The target is a bacterial DUF4276 family protein.

Target sequence: MKVLIIPEDQELDRYVLKPVVERLFAELARPARIDVLPEPRLRGSSQALDPQTIAAIVRDNPMTDLFLLIVDRDCDRDAHVSKLAARVAEHPDKLIGCLAVEEVECWLLALSDTLPASWREIREHCDPKERYVEPFLAARGSSSPGRGRKAAMRELAGNWRRLVSRCPEIQELSTRIASWLGAREH

Starting nanobody (VHH), numbered sequentially along the chain like the target: QVQLVESGGGLVQAGGSLRLSCAASGITFSTYVMGWYRQAPGKERELVAGILPRGNIAYYADSVKGRFTISRDNAKNTVYLQMNSLKPEDTAVYYCAARDQYSPVNAYWGQGTQVTVSS

Co-folded model of the target and the binder:
């Protein structure tokens, strides 16, 4: 089975999203080939939530079984909640959505036992990437790919339970994928 | 426990109208996509109409466009299907369904209500 992740930013988000989704499918005991959308390049939520852009991606990738559209909630700026729901409704057999709260980079912080603020404060902040994640990565030496994201994500292997406990949207995504898999089997 | 309860089905002559209702309980209704599906004897269940949580976007099967209207009242946790210009081909059991707005798979189903359109 082939799964394609559609992020807001392929260049940075791939280092967080790909390993999380790979682990999620491993936890479901379902083998899948997980890739991040190679083309077209997406330049933020405006393009990632654009109906014609998503329709073209689905059309141009006919061998993909499942698309995962994973975007930041970003305090629901520009009605991200409604736009994501609309994209899923337009592609009912192939597309599952996920809103990262409030940004995908927070999943990286969720792996750590040492946080720069309370987890509630991080979850409620509208710019947690700039406020919490970038300083966290800079303090750790950010020379690895993805401005340090690849190295930081090595913590995933030992901290999956912590991530899922802290980020309920990942459990919600797991449930949607499990339901989608069950529906294909009739 | 989640319940979806349909009402408003019945027998109607071709060209007539019916309004179906589906009352939901046990979910946060305002976060669910609500849909109407139908199943005629010997056929697969098919989508009729769906409506996003805010009620601002609705979608329809081609066979019912221009004749059927889906709407929702989030204050009453209720979704409606106004069916106009009914045809014998619309005869089916009509089901209410609810799904997570980011999943294509319905999580909850009603028991159904019969609609019969006589010629």
């Amino acid at each position: 089975m082939k799964v394609l992740i559609i992020p807001e930013d392929q260049e940075l988000d791939r280092y967080v999203l790909k390993p999380v989704v790979e682990r999620l499918f491993a936890e479901l005991a379902r083998p899948a080939r997980i890739d991040v959308l190679p083309e077209p390049r997406l330049r933020g939520s405006s393009q990632a939530l654009d109906p014609q852009t998503i329709a073209a991606i689905v059309r141009d990738n006919p061998m993909t079984d499942l698309f995962l559209l994973i975007v930041d909630r970003d305090c629901d700026r520009d009605a991200h909640v409604s736009k994501l729901a609309a994209r899923v409704a337009e592609h009912p057999d192939k597309l599952i959505g996920c809103l990262a709260v409030e940004e995908v980079e927070c999943w990286l912080l969720a792996l750590s036992d040492t946080l720069p603020a309370s987890w509630r404060e991080i979850r409620e902040h509208c710019d947690p990437k700039e406020r919490y994640v970038e300083p966290f990565l800079a303090a750790r030496g950010s020379s690895s790919p993805g401005r340090g994201r690849k190295a930081a994500m090595r913590e995933l292997a030992g901290n999956w339970r912590r991530l899922v406990s802290r980020c309920p949207e990942i459990q919600e995504l797991s449930t949607r994928i499990a339901s989608w898999l069950g529906a294909r089997e009739h | 426990q989640v319940q979806l309860v349909e009402s408003g089905g019945g027998l109607v002559q071709a060209g007539g109208s019916l309004r179906l209702s589906c009352a939901a309980s046990g979910i946060t209704f305002s976060t669910y996509v609500m849909g109407w599906y139908r199943q005629a004897p010997g056929k697969e269940r098919e989508l009729v109409a769906g409506i996003l949580p805010r009620g601002n976007i609705a979608y329809y099967a081609d066979s019912v466009k221009g004749r059927f209207t889906i709407s929702r009242d989030n204050a009453k946790n209720t979704v409606y299907l106004q069916m106009n210009s009914l045809k014998p081909e619309d005869t089916a059991v009509y089901y209410c369904a609810a799904r997570d707005q980011y999943s294509p798979v319905n999580a909850y189903w009603g028991q159904g209500t019969q609609v019969t359109v006589s010629s």

All structures and binding outcomes here are computed, and none has been tested by experiment.

## Variant 1: Y59F/D100L/Y102I

Y59F in CDR2, with D100L and Y102I in CDR3, sharply decreases predicted affinity. In the parent sequence, Y59 touches target A89, D100 forms a salt bridge with target R176, and Y102 lies among target L84, A85, L99 and R176, hydrogen-bonding to the V81 and G97 backbones. The variant cannot be placed reliably. Losing the charge or the ring is a plausible cause.

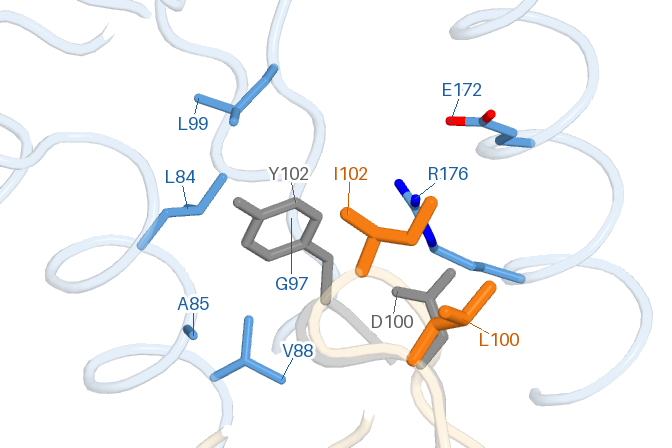
Y102I and D100L laid onto the parent pose near target L84, G97 and R176, with old side chains gray, new ones orange and target residues blue. Dashes in these pictures mark polar contacts in a single prediction; the text goes by what most predictions agree on, which may be fewer bonds.

## Variant 2: S103V

S103V in CDR3 comes out behind in the prediction. The parent's serine rests against target R176, whereas valine yields no dependable binding mode. A branched, nonpolar side chain may fit poorly beside this arginine.

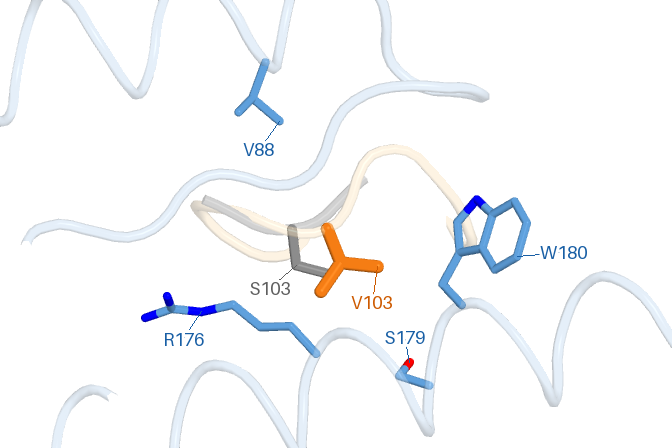
S103V with target R176, S179 and W180.

## Variant 3: R54Y/Q101D/Y102F

R54Y/Q101D/Y102F leaves predicted affinity essentially unchanged, and the parent sequence stays. In CDR2, Y54 trades arginine's hydrogen bond to target S82 for packing along V81, S82 and A85. In CDR3, D101 only grazes target A85, which glutamine contacted, and D100 packs less against target R176. F102 keeps the ring contacts and backbone pairing with target G97 but cannot hydrogen-bond to V81. Gains and losses may cancel.

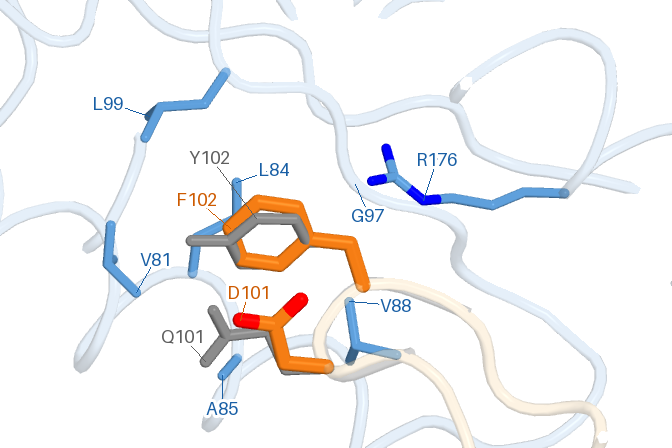
Y102F and Q101D with target V81, A85, G97 and R176.

## Variant 4: Y59F/Y102F/P104A

Y59F/Y102F/P104A is superior by the score and becomes the parent sequence. F59 still meets target A89, and F102 occupies the tyrosine's largely nonpolar site. In CDR3, P104 touched target P92 and I96; A104 keeps I96 and adds packing and a backbone hydrogen bond with target D93. That bond may help, but the mutations' contributions cannot be separated.

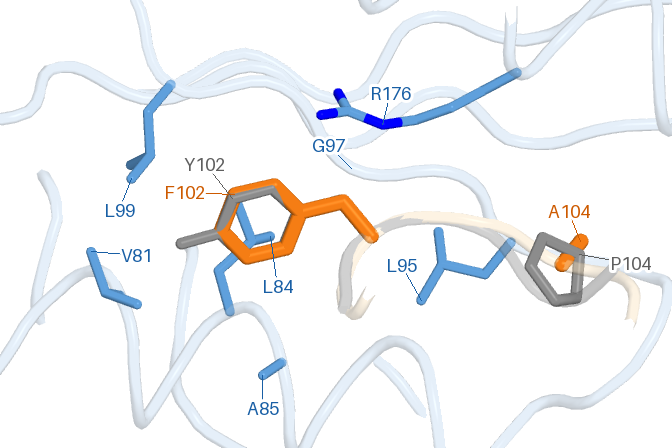
Y102F and P104A with target L84, L95, G97 and L99.

## Variant 5: I57L/Q101K/A104P

Predicted affinity is lower for I57L/Q101K/A104P, which is set aside. In CDR2, L57 firms up a marginal contact with target A86, while L52 and N56 gain contacts with target S82. K101 meets target V81 instead of A85. P104 lies against target V88, P92, L95 and I96 but loses the backbone bond to D93. The contacts alone do not explain the decline.

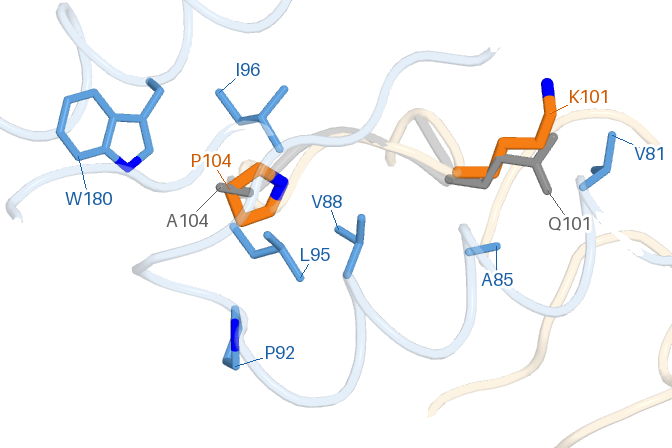
A104P and Q101K with target V81, V88, P92 and I96.

## Variant 6: L52V/F59Y/F102W

L52V/F59Y/F102W falls far behind in the prediction, with no trustworthy model of the complex. In the parent sequence, L52 and F59 of CDR2 cover target A85, A86 and A89 on one helix. Valine shortens that reach, and tryptophan may be too bulky for the site F102 fills between target L84, L99 and R176.

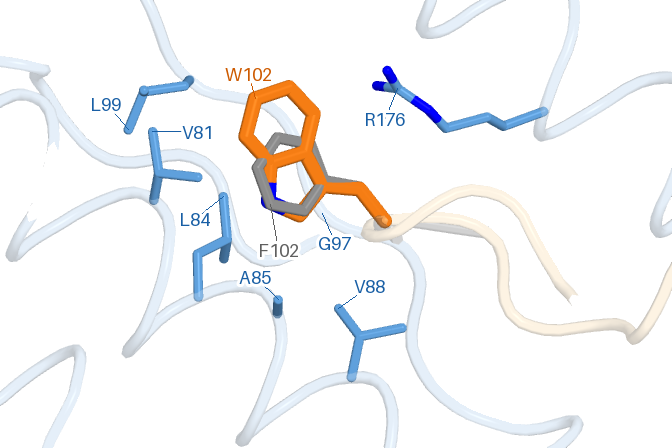
F102W with target L84, G97, L99 and R176.

## Variant 7: R54K/F102Y/V105P

With R54K/F102Y/V105P, predicted affinity decreases, so the parent sequence is kept. K54 loses arginine's faint contacts with target D78 and S82. Y102 keeps most of the ring contacts but does not engage target V81. In CDR3, V105 spanned target S179, W180 and A183, whereas proline reaches only W180, and A104 loses its bond to target D93. These losses may outweigh new contacts from framework Y37 and L47 to target A89.

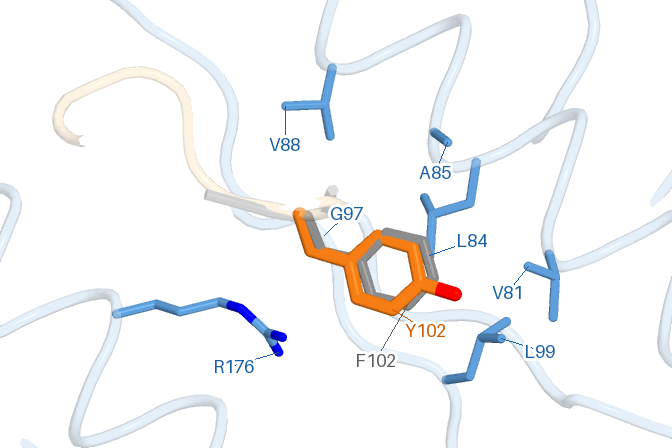
F102Y with target V81, L84, G97 and R176.

## Variant 8: I57L/A104P/N106G

I57L/A104P/N106G comes out ahead in the prediction and is carried forward. Position 57 moves from the edge of target A86 onto D78, and P104 rests on target P92 and D93 without alanine's backbone bond. Framework Y37 hydrogen-bonds to the backbone of target A89, L47 contacts the same residue, and F59 takes up target A85 as Q101 leaves it.

Neither asparagine nor glycine at CDR3 position 106 contacts the target steadily. Because I57L and A104P also appear in the inferior variant 5, the difference probably lies in adding G106, retaining Q101, or both. Glycine may let the loop settle differently.

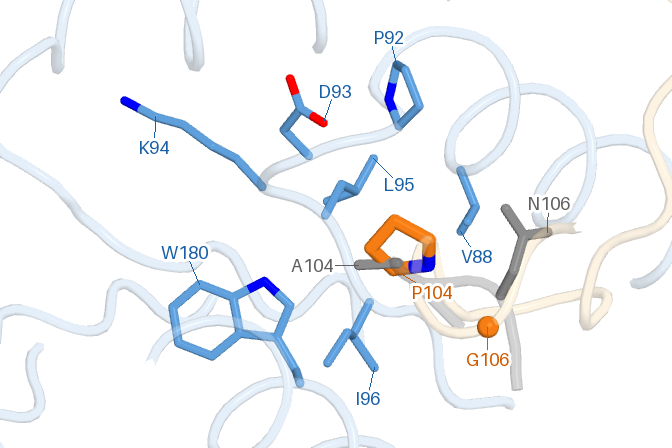
A104P and N106G with target P92, D93 and I96.

## Variant 9: L52F/A58G/F102L

L52F/A58G/F102L is markedly inferior by the score, and its placement on the target is uncertain. In the parent's CDR2, L52 now sits against target V81 and S82, and A58 skims S82. Phenylalanine could crowd that helix, glycine could loosen the loop, and L102 lacks the flat ring that lay between target L84 and R176.

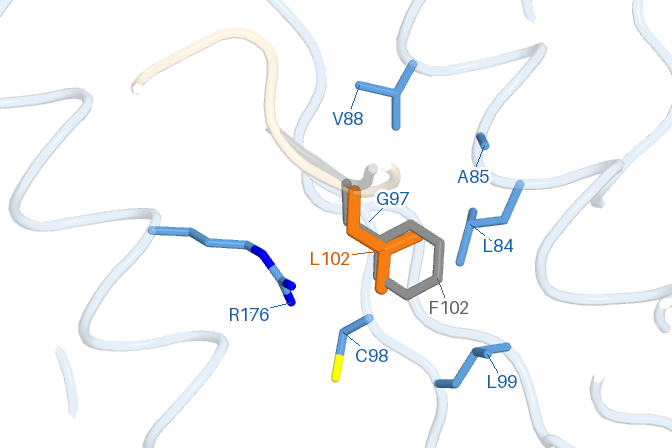
F102L with target L84, G97, L99 and R176.

## Variant 10: L52F/R99K/V105L

Predicted affinity is much lower for L52F/R99K/V105L, and no credible pose emerges although F102 is intact. R99 of CDR3 only brushed target V88, A89 and P92, while V105 fitted against target S179, W180 and A183. Leucine may be too long there. L52F is shared with variant 9, which makes it suspect, but it is never tested alone.

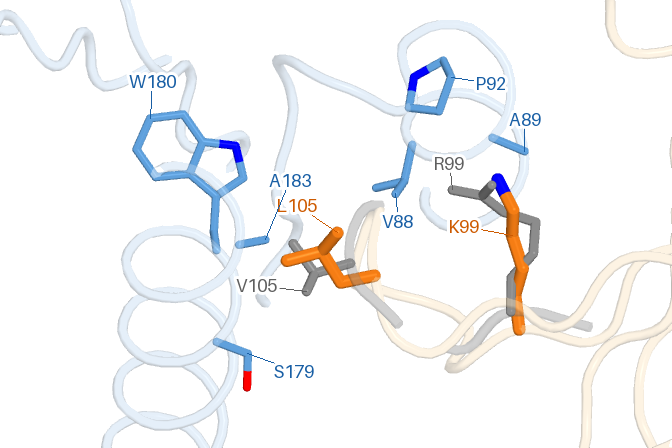
V105L and R99K with target V88, A89, W180 and A183.

## Variant 11: D100Q/F102T/P104I

D100Q/F102T/P104I decreases predicted affinity greatly, leaving the binding mode unresolved. Glutamine cannot form the salt bridge to target R176, threonine is too small to replace the ring, and isoleucine removes the rigid proline beside target P92 and D93. Any of these could undermine CDR3.

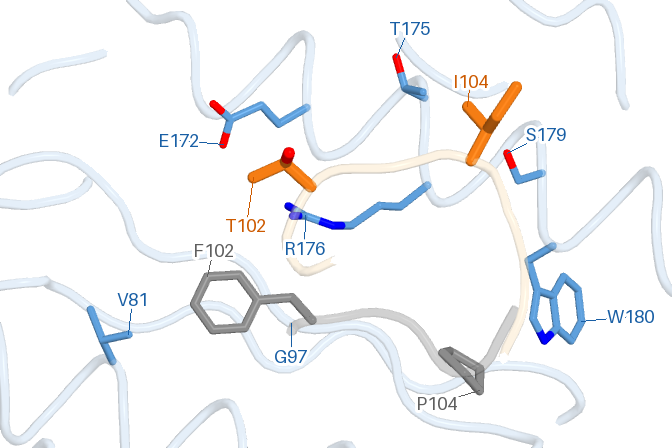
F102T and P104I laid onto the parent pose, with target V81, G97, R176 and W180.

## Variant 12: F102Y

F102Y alone increases predicted affinity and gives the new parent sequence. Tyrosine keeps the ring contacts and the pairing with target G97, adds V88, and hydrogen-bonds to the backbone of target V81. L57 also reaches target V81. The hydroxyl is the only chemical difference, so its bond probably explains the gain. In variant 7, the same mutation had different companions and did not form this bond.

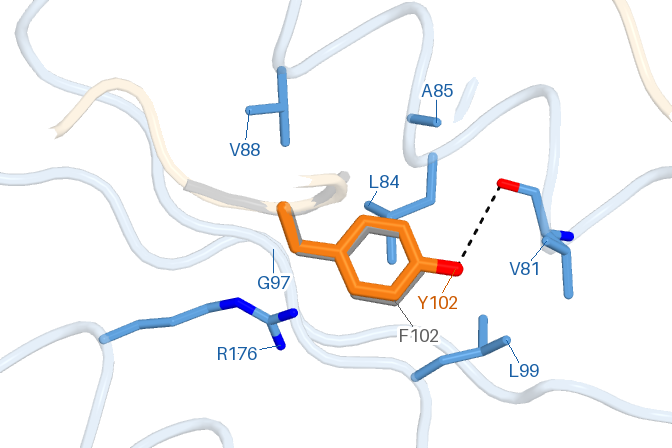
F102Y with target V81, V88, G97 and R176.

## Variant 13: L57Y/Y102N/S103L

L57Y/Y102N/S103L is far inferior by the score. The nanobody shifts, and Y57 meets target S82 instead of D78 and V81. N102 holds no lasting contact, and L103 leaves target R176 to graze T175. The D100 salt bridge and the P104 contacts with target P92 and D93 disappear, while R99 gains target V88. The pattern suggests that CDR3 has lost its anchor.

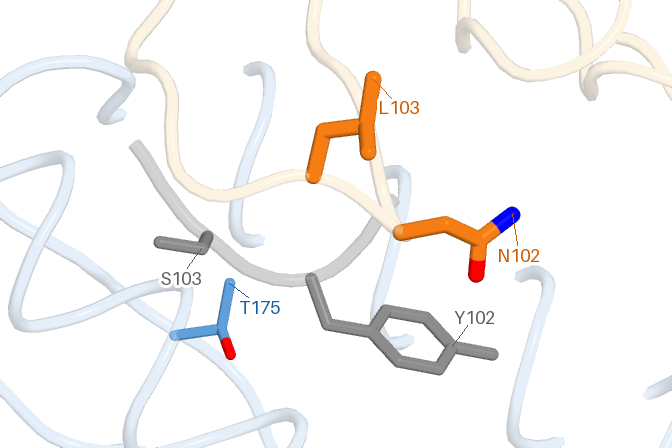
Y102N and S103L near target T175, with the old binder laid onto the new pose.

## Variant 14: L57Y/Y102P/S103V

L57Y/Y102P/S103V comes out well behind in the prediction and cannot be positioned reliably. Y57 replaces the leucine against target D78 and V81. Proline at 102 lacks both the aromatic ring and the backbone NH available for pairing with target G97. S103V, beside target R176, was already unfavorable alone in the starting sequence.

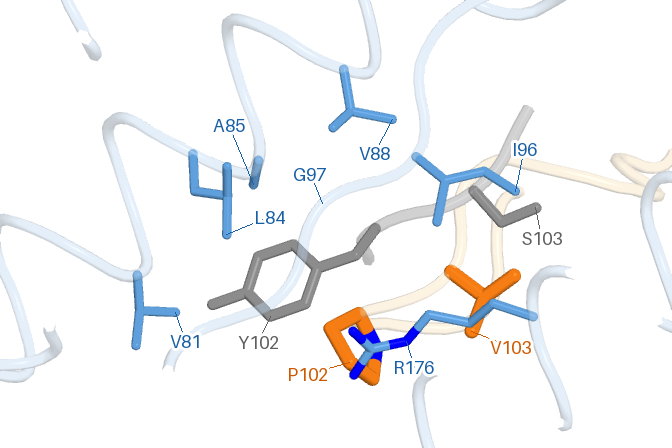
Y102P and S103V with target V81, G97 and R176.

## Variant 15: P104A

P104A alone gives much lower predicted affinity. Alanine keeps target P92 but loses D93, forming no backbone bond as it did in variant 4. Y102 loses its hydrogen bond to target V81, L57 slips from V81 to S82, and L47 leaves target E90. New contacts from R99 to target A85 and D100 to target R176 do not compensate. Proline probably holds CDR3 in a shape that suits this parent, although alanine was compatible with the earlier background containing F102 and N106.

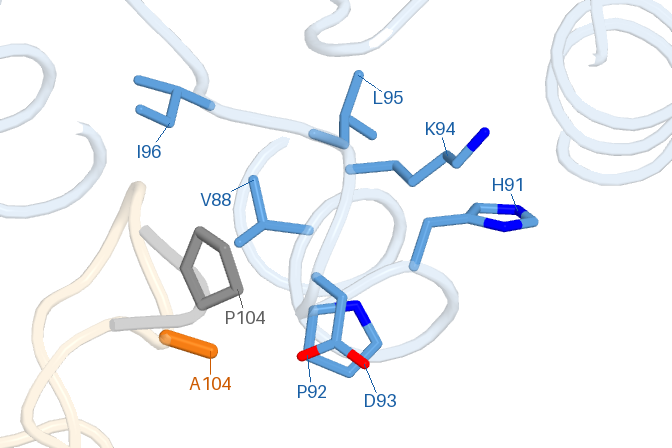
P104A with target P92, D93 and I96.

## Final design and interface preferences

The best design is variant 12, which differs from the start by I57L/Y59F/N106G. Its predicted affinity is much higher than that of the start, and its interface is modelled with confidence.

Final sequence: QVQLVESGGGLVQAGGSLRLSCAASGITFSTYVMGWYRQAPGKERELVAGILPRGNLAFYADSVKGRFTISRDNAKNTVYLQMNSLKPEDTAVYYCAARDQYSPVGAYWGQGTQVTVSS

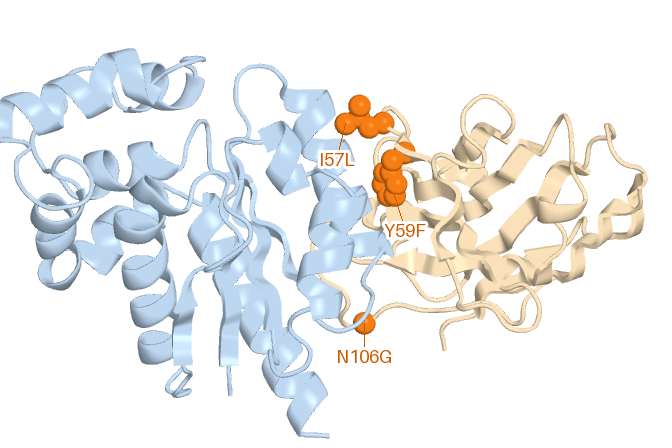
The final complex, with the target pale blue, the binder pale orange and side chains that differ from the start as orange spheres.

The predictions favor a CDR3 anchored by a six-membered aromatic ring at 102, lying among target L84, A85, V88, L99 and R176 while its backbone pairs with strand residue G97. Tyrosine is preferred when its hydroxyl can reach the target V81 backbone. Around it, the best design keeps acidic D100 and small, polar S103 against target R176, rigid P104 at the target P92–D93 loop, and compact, nonpolar V105 against target S179, W180 and A183.

The target helix spanning D78 to E90 takes mostly nonpolar side chains, L57, F59 and L47, with Y37 and R99 hydrogen-bonding to its backbone. G106 may help indirectly, but none of the three retained mutations is tested alone.

The clearest changes to avoid are valine at 103 and, in the final background, alanine at 104. Every variant with tryptophan or a nonaromatic residue at 102 is predicted to bind far more weakly. Removing the charge at 100, changing L52 or V105, and placing tyrosine at 57 also accompany predicted losses, though these cases all involve additional mutations.